Engineer: The residue that stands out at this site is an arginine, set on a helix among glutamates. The target is an 8-oxo-dGTP diphosphatase from Alphaproteobacteria, and the binder is an antibody Fv, numbered sequentially along each chain.

The target sequence is MTPSDNSATHFPVSIKGVIVHDGRVVLLRNERQEWELPGGKLELSESPTACLAREIAEELNISVEIDAVLDSWVYAIAPGINVLIVTYGCRVNGLGGMAISHEHKELATFALHDVAELNMPPGYKASIHAWAARLARETA

The starting antibody is VH: EVQLVQSGAEVKKPGESLKISCKGSGYDFTSRDIGWVRQMPGKGLEWMGFIDPKKSKINYAPSFQGQVTISADKSISTAYLQWSSLKASDTAMYYCARLEFVDTNAKLDSWGQGTLVTVSS VL: DIQMTQSPSSLSASVGDRVTITCRASQSISKFLAWYQQKPGKAPKLLIYAASTLQSGVPSRFSGSGSGTDFTLTISSLQPEDFATYYCQQSYIMSFTFGQGTKVEIK

Structure prediction before any mutation:
Amino acid sequence: MTPSDNSATHFPVSIKGVIVHDGRVVLLRNERQEWELPGGKLELSESPTACLAREIAEELNISVEIDAVLDSWVYAIAPGINVLIVTYGCRVNGLGGMAISHEHKELATFALHDVAELNMPPGYKASIHAWAARLARETA
Amino acid sequence: EVQLVQSGAEVKKPGESLKISCKGSGYDFTSRDIGWVRQMPGKGLEWMGFIDPKKSKINYAPSFQGQVTISADKSISTAYLQWSSLKASDTAMYYCARLEFVDTNAKLDSWGQGTLVTVSS
Amino acid sequence: DIQMTQSPSSLSASVGDRVTITCRASQSISKFLAWYQQKPGKAPKLLIYAASTLQSGVPSRFSGSGSGTDFTLTISSLQPEDFATYYCQQSYIMSFTFGQGTKVEIK
Repeated sequence: MTPSDNSATHFPVSIKGVIVHDGRVVLLRNERQEWELPGGKLELSESPTACLAREIAEELNISVEIDAVLDSWVYAIAPGINVLIVTYGCRVNGLGGMAISHEHKELATFALHDVAELNMPPGYKASIHAWAARLARETA
Repeated sequence: EVQLVQSGAEVKKPGESLKISCKGSGYDFTSRDIGWVRQMPGKGLEWMGFIDPKKSKINYAPSFQGQVTISADKSISTAYLQWSSLKASDTAMYYCARLEFVDTNAKLDSWGQGTLVTVSS
Repeated sequence: DIQMTQSPSSLSASVGDRVTITCRASQSISKFLAWYQQKPGKAPKLLIYAASTLQSGVPSRFSGSGSGTDFTLTISSLQPEDFATYYCQQSYIMSFTFGQGTKVEIK
């Protein structure tokens, strides 16, 4: 979109989901050997939660319940290339039927205490811990 | 108005190839996935799989993996279902449907009119 | 894979009757379930998604309930246009399995 009559700054938006089950978070490994949250780019005709549901279905072959917005930030990938990241907490009854798409090299789950060591952006790590803390309070 | 218009009925012999189409209009075609459903004569509905036409990402139902090819050409807002070698057991009505995710739930909110494929010697 | 079993396979009813159709999943699917109506020679039509959410434009005599493994479609007062086959569909795993269908016929 050309902003000649509209000078507002705009970004691509990526909607990401934190899925925690039995104390483990679901992550995907990308072509750069980095771990990332499942999710993807928001399309113009989608709500953020519809986007996330679609991306999780495509990437992980399952449905999840999408709950709270956890965080948002602008991720500067390179000079002049910025993406607004929005993370959501997600709920599942179980991970049965979960399968990797061909788009990612690996699907894995990690214990929450191992997350700090992963090759993954700090914003994703913060979102994982925020959601895990909220889930722990619900069971207390 | 959202419309999915499918190609016309086909009569084929076993071993022949076939590609049927589903053209979407009334919405941004690349903003939604397209699913395919088989209905054998006198039988119920069977899910075949879906495609994200923007990314060309395809999810096949297990029983259809390797049996058909799902594809799309986003430049003409069209999805396809294709067989390299038809069998008599492929005789069925084939529907396309728009797959939409509303918050947490998938639904098939718009359907094509169906394409009858008859495969006989 | 998730199997979806509908009951009954067919039923006969009169206009004005309350009709109940059930659908059982072989494992918990939470609320990830939709109901469709199909008339002979026509494409299916979405009635309900998320187990209980009525699709826009669908008459309020249709309702859905359930969660987990057991789900129900209810037609509170059957109308002439409701004689059709009804299918449930799970959307928890992307195999999107349909039930075998329930045919509602005029008595």

Where does it sit?

Analyst: All structures and changes in binding here are computed, with none measured. The heavy chain covers the target helix carrying that arginine, Arg54, and its neighbours Glu55 and Glu58. The light chain lies along target residues Asn61 to Glu65 and reaches the loop around Gly94.

Engineer: What does light-chain Y92R do?

Analyst: It gives a predicted gain and becomes the baseline. The tyrosine, in CDR-L3, already pairs backbones with target Ser63 and hydrogen-bonds to the backbone of target Gly94. Arginine keeps those links and adds hydrogen bonds to the target's Ser63 backbone and Asn93. A long, flexible donor probably suits the exposed carbonyls of these loops.

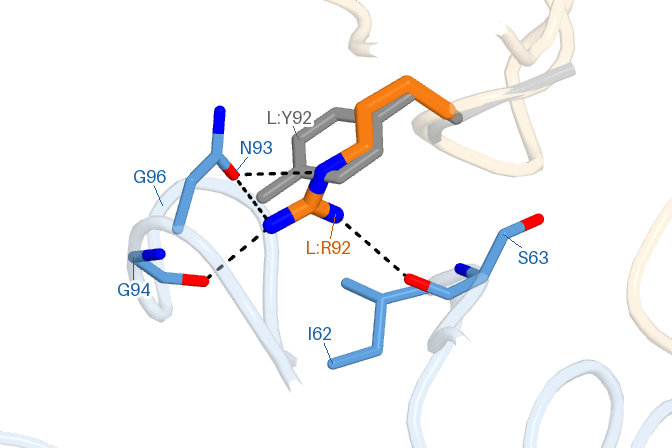
Light-chain Y92R near target Ser63, Asn93 and Gly94, with the old side chain gray, the new one orange and target residues blue. Each close-up shows one of several predicted models, with close polar atoms joined by dashes; some don't hold up in repeat predictions, and the text doesn't count them.

Engineer: And light-chain S91R+S95T?

Analyst: A large predicted loss. Position 91 keeps its backbone hydrogen bond to target Ser63, while position 95 loses a marginal contact with target Asn61. Light-chain Arg92 gains a bond to the backbone of target Gly96, but heavy-chain Phe50 comes off target Glu58. The bulky arginine may disturb the loops, though neither substitution is isolated.

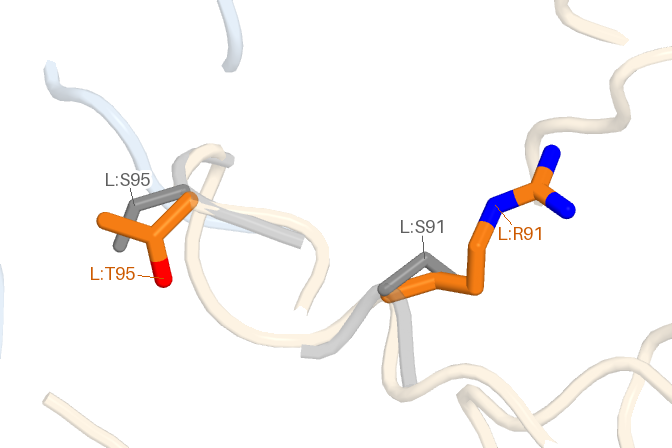
Light-chain S91R+S95T, with no target residue close enough to draw.

Engineer: How does heavy-chain D52L with light-chain R92P fare?

Analyst: The predicted loss is large, and the mutant has no reliable placement on the target. In the baseline, Asp52 of CDR-H2 forms a salt bridge with target Arg54, which leucine cannot make. Proline lacks both arginine's donors and a backbone NH, so it probably disrupts the bonding around target Ser63. Either could be responsible.

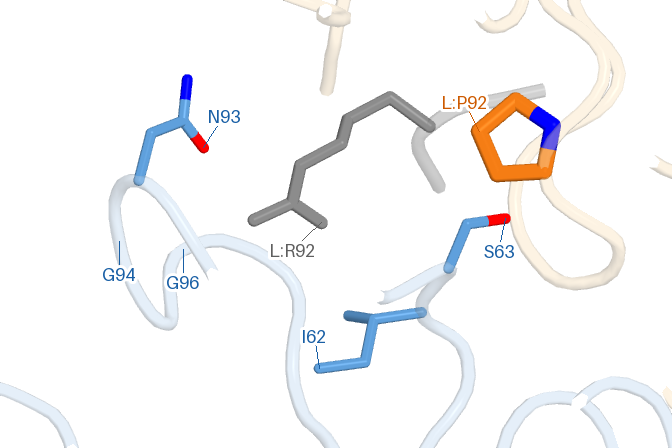
Light-chain R92P, laid onto the earlier design's pose, near target Ser63, Asn93 and Gly94.

Engineer: What about light-chain F32L+R92D?

Analyst: That brings a large predicted loss, with an uncertain binding geometry. Phe32 of CDR-L1 normally rests against target Ser63 and Val64, and leucine offers less flat surface. Aspartate at 92 replaces a long donor with a short acceptor, plausibly a poor partner for backbone carbonyls. Their effects cannot be separated.

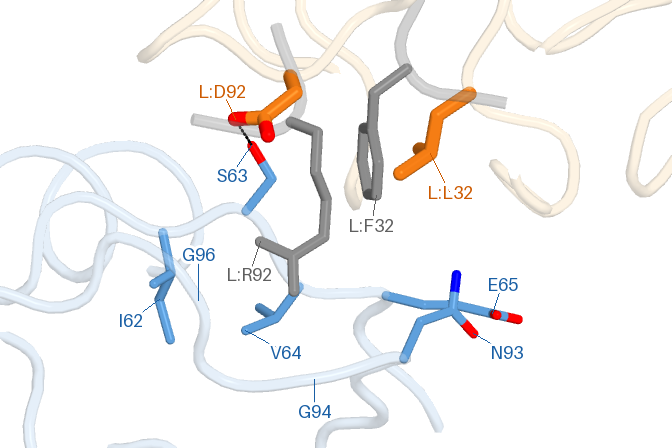
Light-chain F32L+R92D near target Ser63, Val64, Asn93 and Gly94.

Engineer: Does heavy-chain K54T matter?

Analyst: Predicted binding is essentially unchanged, so the lysine stays. It lies against target Glu43 and forms a salt bridge with it, whereas threonine makes no lasting contact. That ion pair seems to contribute little, as is common where water competes for the charges.

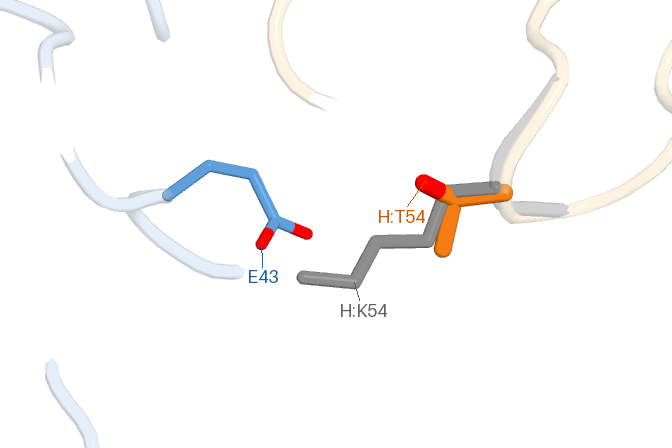
Heavy-chain K54T beside target Glu43.

Engineer: What happens with light-chain F32Y+S91N?

Analyst: There is a large predicted loss, and no pose can be trusted. Both original residues meet target Ser63, phenylalanine by packing and serine through its backbone. The added hydroxyl and the larger amide might crowd this spot, but there are no dependable new contacts to show it.

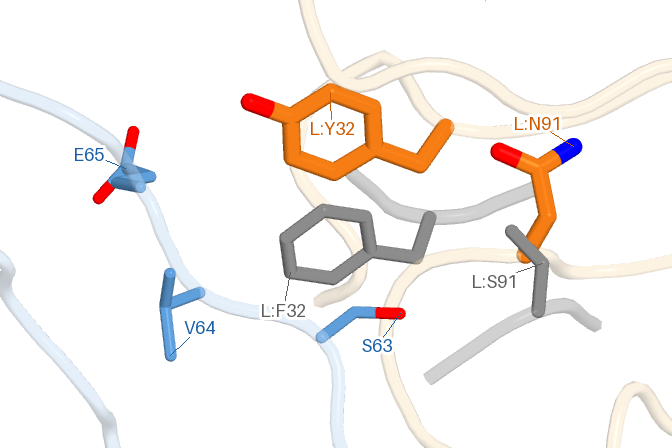
Light-chain F32Y+S91N near target Ser63, Val64 and Glu65.

Engineer: And heavy-chain K55R?

Analyst: The prediction is level with the baseline, which keeps lysine. This CDR-H2 residue trades salt bridges with target Glu55 and Glu58 for one with target Glu43, and remains near the like charge of target Arg54. Heavy-chain Arg32 also loses its bond to the backbone of target Ser45. With several glutamates in reach, one arrangement appears as good as another.

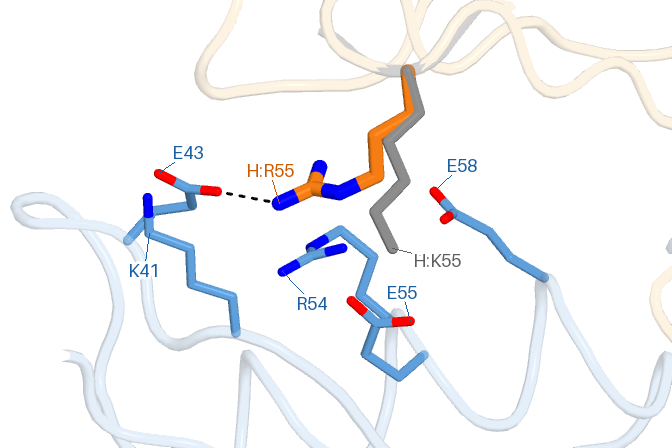
Heavy-chain K55R among target Glu43, Arg54, Glu55 and Glu58.

Engineer: What comes of heavy-chain D33L+K57R?

Analyst: A predicted gain, and both substitutions enter the baseline. Asp33 of CDR-H1 lies against target Arg54 but close to the like charge of target Glu58. Leucine keeps the packing without that repulsion. At 57, lysine touches target His102, while arginine forms salt bridges with target Glu55, Glu58 and Glu103, despite approaching Arg54. Elsewhere, light-chain Ser28 gains a bond to target Asn93, and heavy-chain Arg32 loses its bond to target Ser45. This mutant alone cannot apportion the credit.

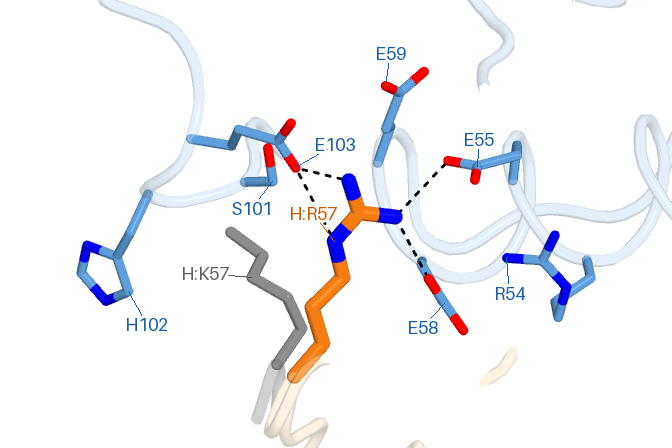
Heavy-chain K57R near target Arg54, Glu55, Glu58, His102 and Glu103.

Engineer: How about heavy-chain T104L with light-chain S91H?

Analyst: The pair shows a predicted loss. Threonine at 104, in CDR-H3, touches target Ile66, and leucine extends that contact to target Thr49. Histidine preserves the backbone bond to target Ser63. However, light-chain Ser28 loses its bond to target Asn93, and light-chain Arg92 loses one to the Ser63 backbone. The extra packing may come at the cost of the light chain's fit.

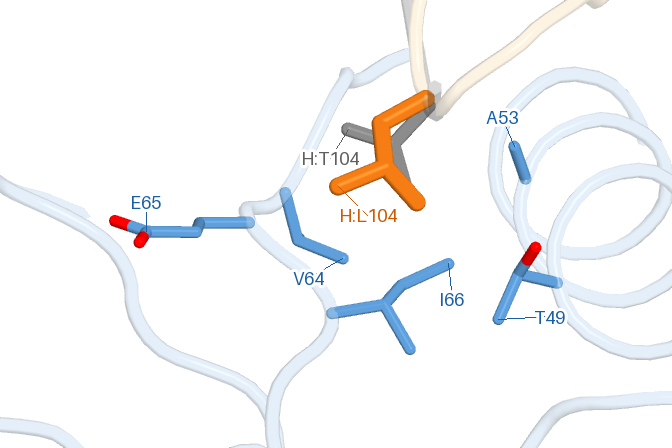
Heavy-chain T104L near target Thr49 and Ile66.

Engineer: What does light-chain S30Q change?

Analyst: It produces no clear predicted gain or loss, so it is not kept. The serine only grazes target Asn93, while glutamine lies against it and hydrogen-bonds to its backbone. The new bond may merely repay the cost of restraining a flexible side chain.

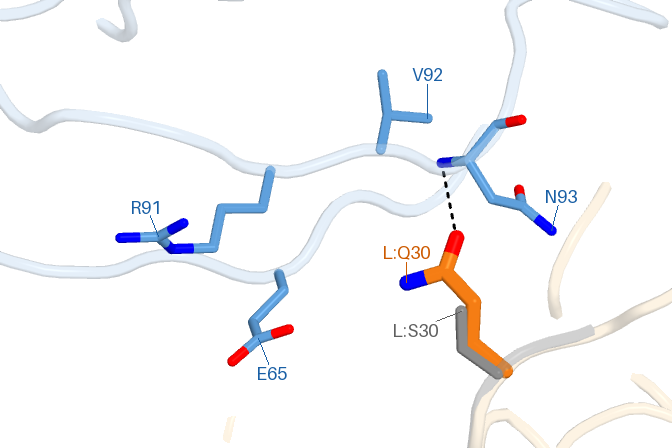
Light-chain S30Q near target Val92 and Asn93.

Engineer: And light-chain S91L alone?

Analyst: That substitution is a predicted loss. The backbone bond to target Ser63 survives, and heavy-chain Thr104 picks up target Glu65. But light-chain Ser28 lets go of target Asn93, and light-chain Met94 of target Ile62. Since position 91 binds through its backbone, I infer that a small side chain helps its neighbours sit properly. That fits the arginine, asparagine and histidine mutants too.

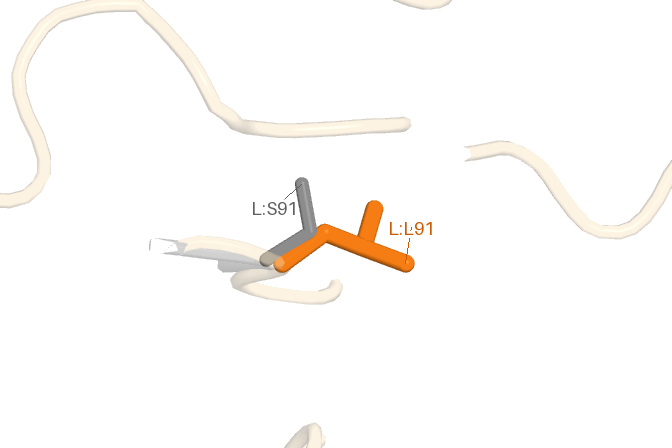
Light-chain S91L, with no target residue near enough to be shown.

Engineer: Where does heavy-chain N59Q+T104L land?

Analyst: Below the baseline, as a predicted loss. Asn59 of CDR-H2 hydrogen-bonds to target Asn61, whereas the longer glutamine bonds to the backbone of target Ala57 and Glu58. Leucine simply retains the contact with target Ile66. The same light-chain Ser28 and Arg92 bonds disappear as in the other T104L mutant, which casts suspicion on leucine without isolating it.

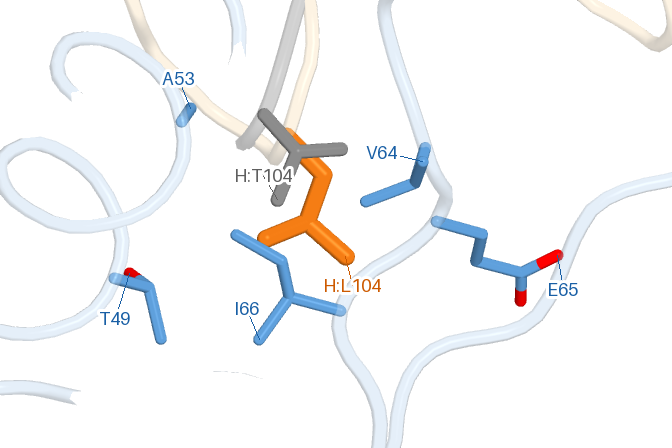
Heavy-chain T104L beside target Glu65 and Ile66.

Engineer: What about heavy-chain F101L?

Analyst: Leucine causes a predicted loss. The CDR-H3 phenylalanine spans target Ala53, Arg54 and Ala57, and leucine no longer reaches Ala57. Light-chain Arg92 also drops a bond to the backbone of target Ser63. Alanines leave a shallow patch on the helix, which a broad ring probably covers better.

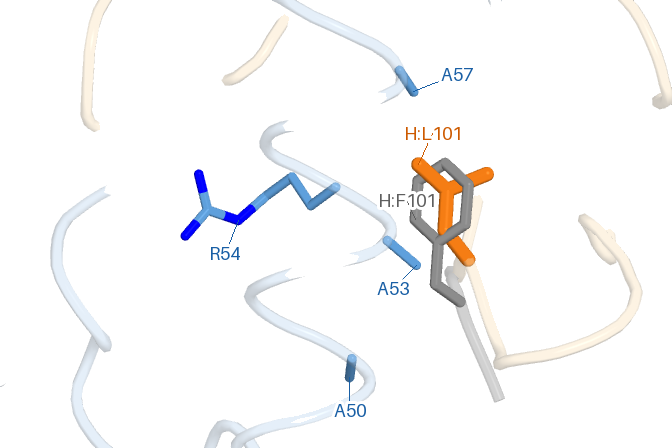
Heavy-chain F101L against target Ala50, Ala53, Arg54 and Ala57.

Engineer: And heavy-chain T104Y?

Analyst: Tyrosine delivers a predicted gain and joins the baseline. Where threonine touches only target Ile66, the ring lies against target Glu65 as well. Neighbouring heavy-chain Asp103 gains a hydrogen bond to target Thr49 and a backbone pairing with target Ala50. A flat ring seems to seat CDR-H3 better, and the leucine mutants suggest that bulk alone may not suffice.

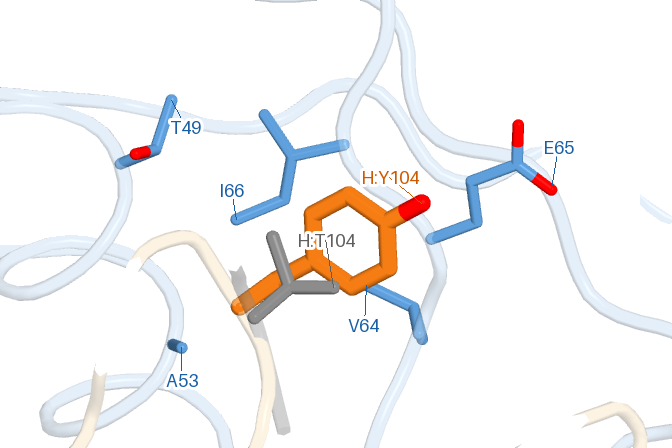
Heavy-chain T104Y near target Thr49, Glu65 and Ile66.

Engineer: What if heavy-chain R57K restores the lysine?

Analyst: Predicted binding holds about steady, and the baseline retains arginine. Lysine still touches target Glu58 but gives up the salt bridges to target Glu55 and Glu58 and a hydrogen bond to target His102. Light-chain Met94 also slips off target Ile62. These contacts appear dispensable, which points to D33L as the likelier source of the earlier paired gain.

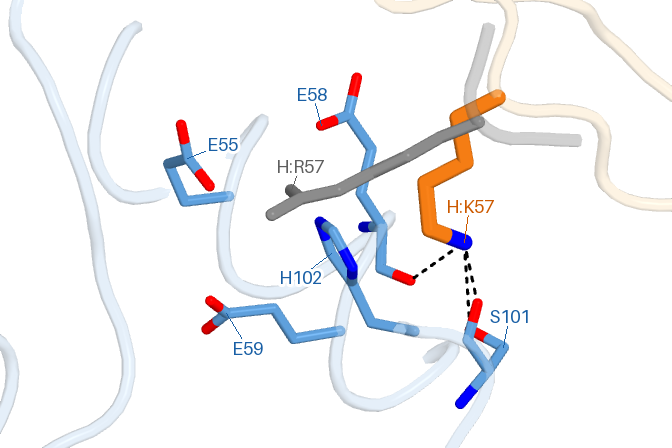
Heavy-chain R57K near target Glu55, Glu58 and His102.

Engineer: How does heavy-chain S31N+L33D compare?

Analyst: It comes out as a predicted loss. Asparagine turns a faint contact with target Ser45 into a hydrogen bond. Aspartate loses leucine's packing against target Arg54 and puts negative charge back near target Glu58. That agrees with a preference for leucine at 33, although S31N could contribute.

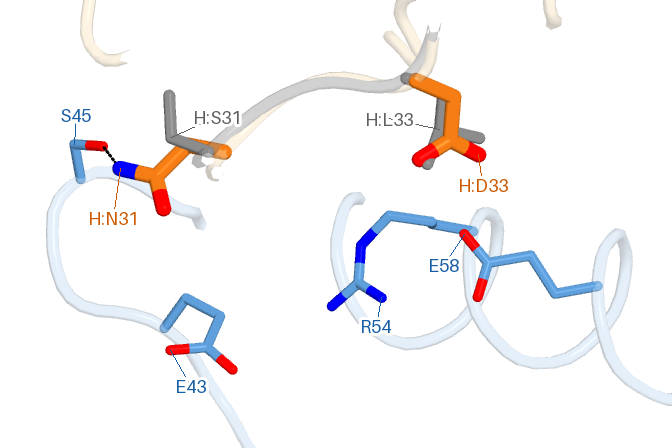
Heavy-chain S31N+L33D near target Ser45, Arg54 and Glu58.

Engineer: And light-chain M94Y?

Analyst: There is no appreciable predicted change, so methionine stays. Both residues lie against target Ala57, Asn61 and Ile62 and pair backbones with Asn61. Tyrosine loses contact with target Ser63, and heavy-chain Asp103 loses its pairing with target Ala50. This CDR-L3 position seems to accept either large side chain.

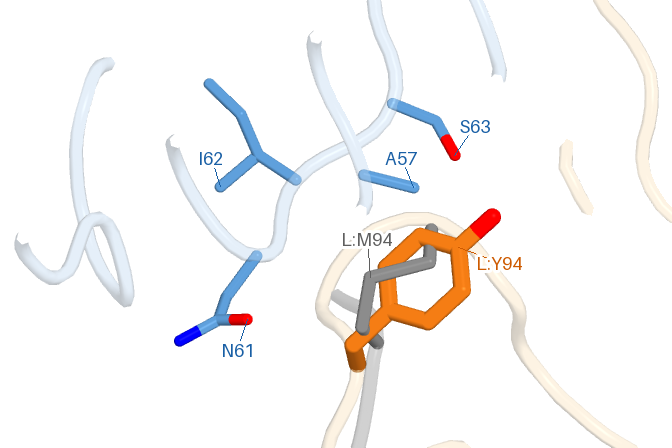
Light-chain M94Y near target Ala57, Asn61, Ile62 and Ser63.

Engineer: Which design is best overall?

Analyst: The one carrying light-chain Y92R and heavy-chain D33L+K57R+T104Y. It shows a large predicted gain over the start, with a confidently modelled interface.

Its sequence is VH: EVQLVQSGAEVKKPGESLKISCKGSGYDFTSRLIGWVRQMPGKGLEWMGFIDPKKSRINYAPSFQGQVTISADKSISTAYLQWSSLKASDTAMYYCARLEFVDYNAKLDSWGQGTLVTVSS VL: DIQMTQSPSSLSASVGDRVTITCRASQSISKFLAWYQQKPGKAPKLLIYAASTLQSGVPSRFSGSGSGTDFTLTISSLQPEDFATYYCQQSRIMSFTFGQGTKVEIK

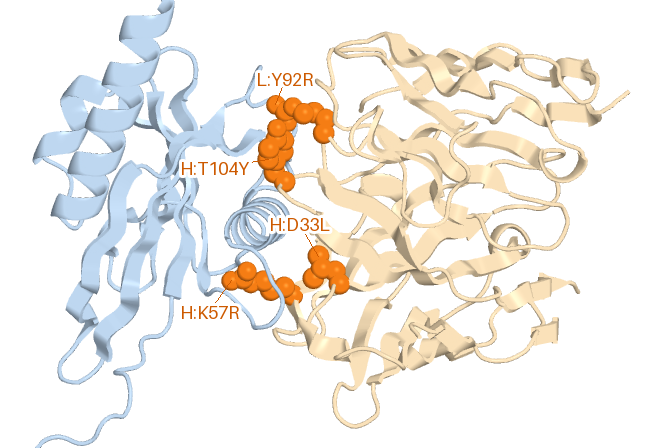
The final complex, with the target pale blue, the binder pale orange and side chains that differ from the start as orange spheres.

Engineer: So what does this target want from a binder?

Analyst: The predictions favor aromatic rings at heavy-chain 101, over the helix alanines, and at heavy-chain 104, against target Glu65 and Ile66. At target Arg54, they appear to favor leucine at heavy-chain 33, alongside the salt bridge from heavy-chain Asp52. On the light chain, they favor arginine at 92 bonding to the target's loops, a small serine at 91, and methionine or tyrosine at 94, with the CDR-L3 backbone paired to target Asn61 and Ser63.

Heavy-chain Asp52 and light-chain Phe32 are prudent to keep, though each is changed only in a pair. The predictions argue against enlarging light-chain 91 or shrinking heavy-chain 101 and, less directly, against an acid at heavy-chain 33 or proline or aspartate at light-chain 92. Rearranging the salt bridges from heavy-chain 54, 55 and 57 makes little predicted difference, so close packing and backbone hydrogen bonds deserve priority.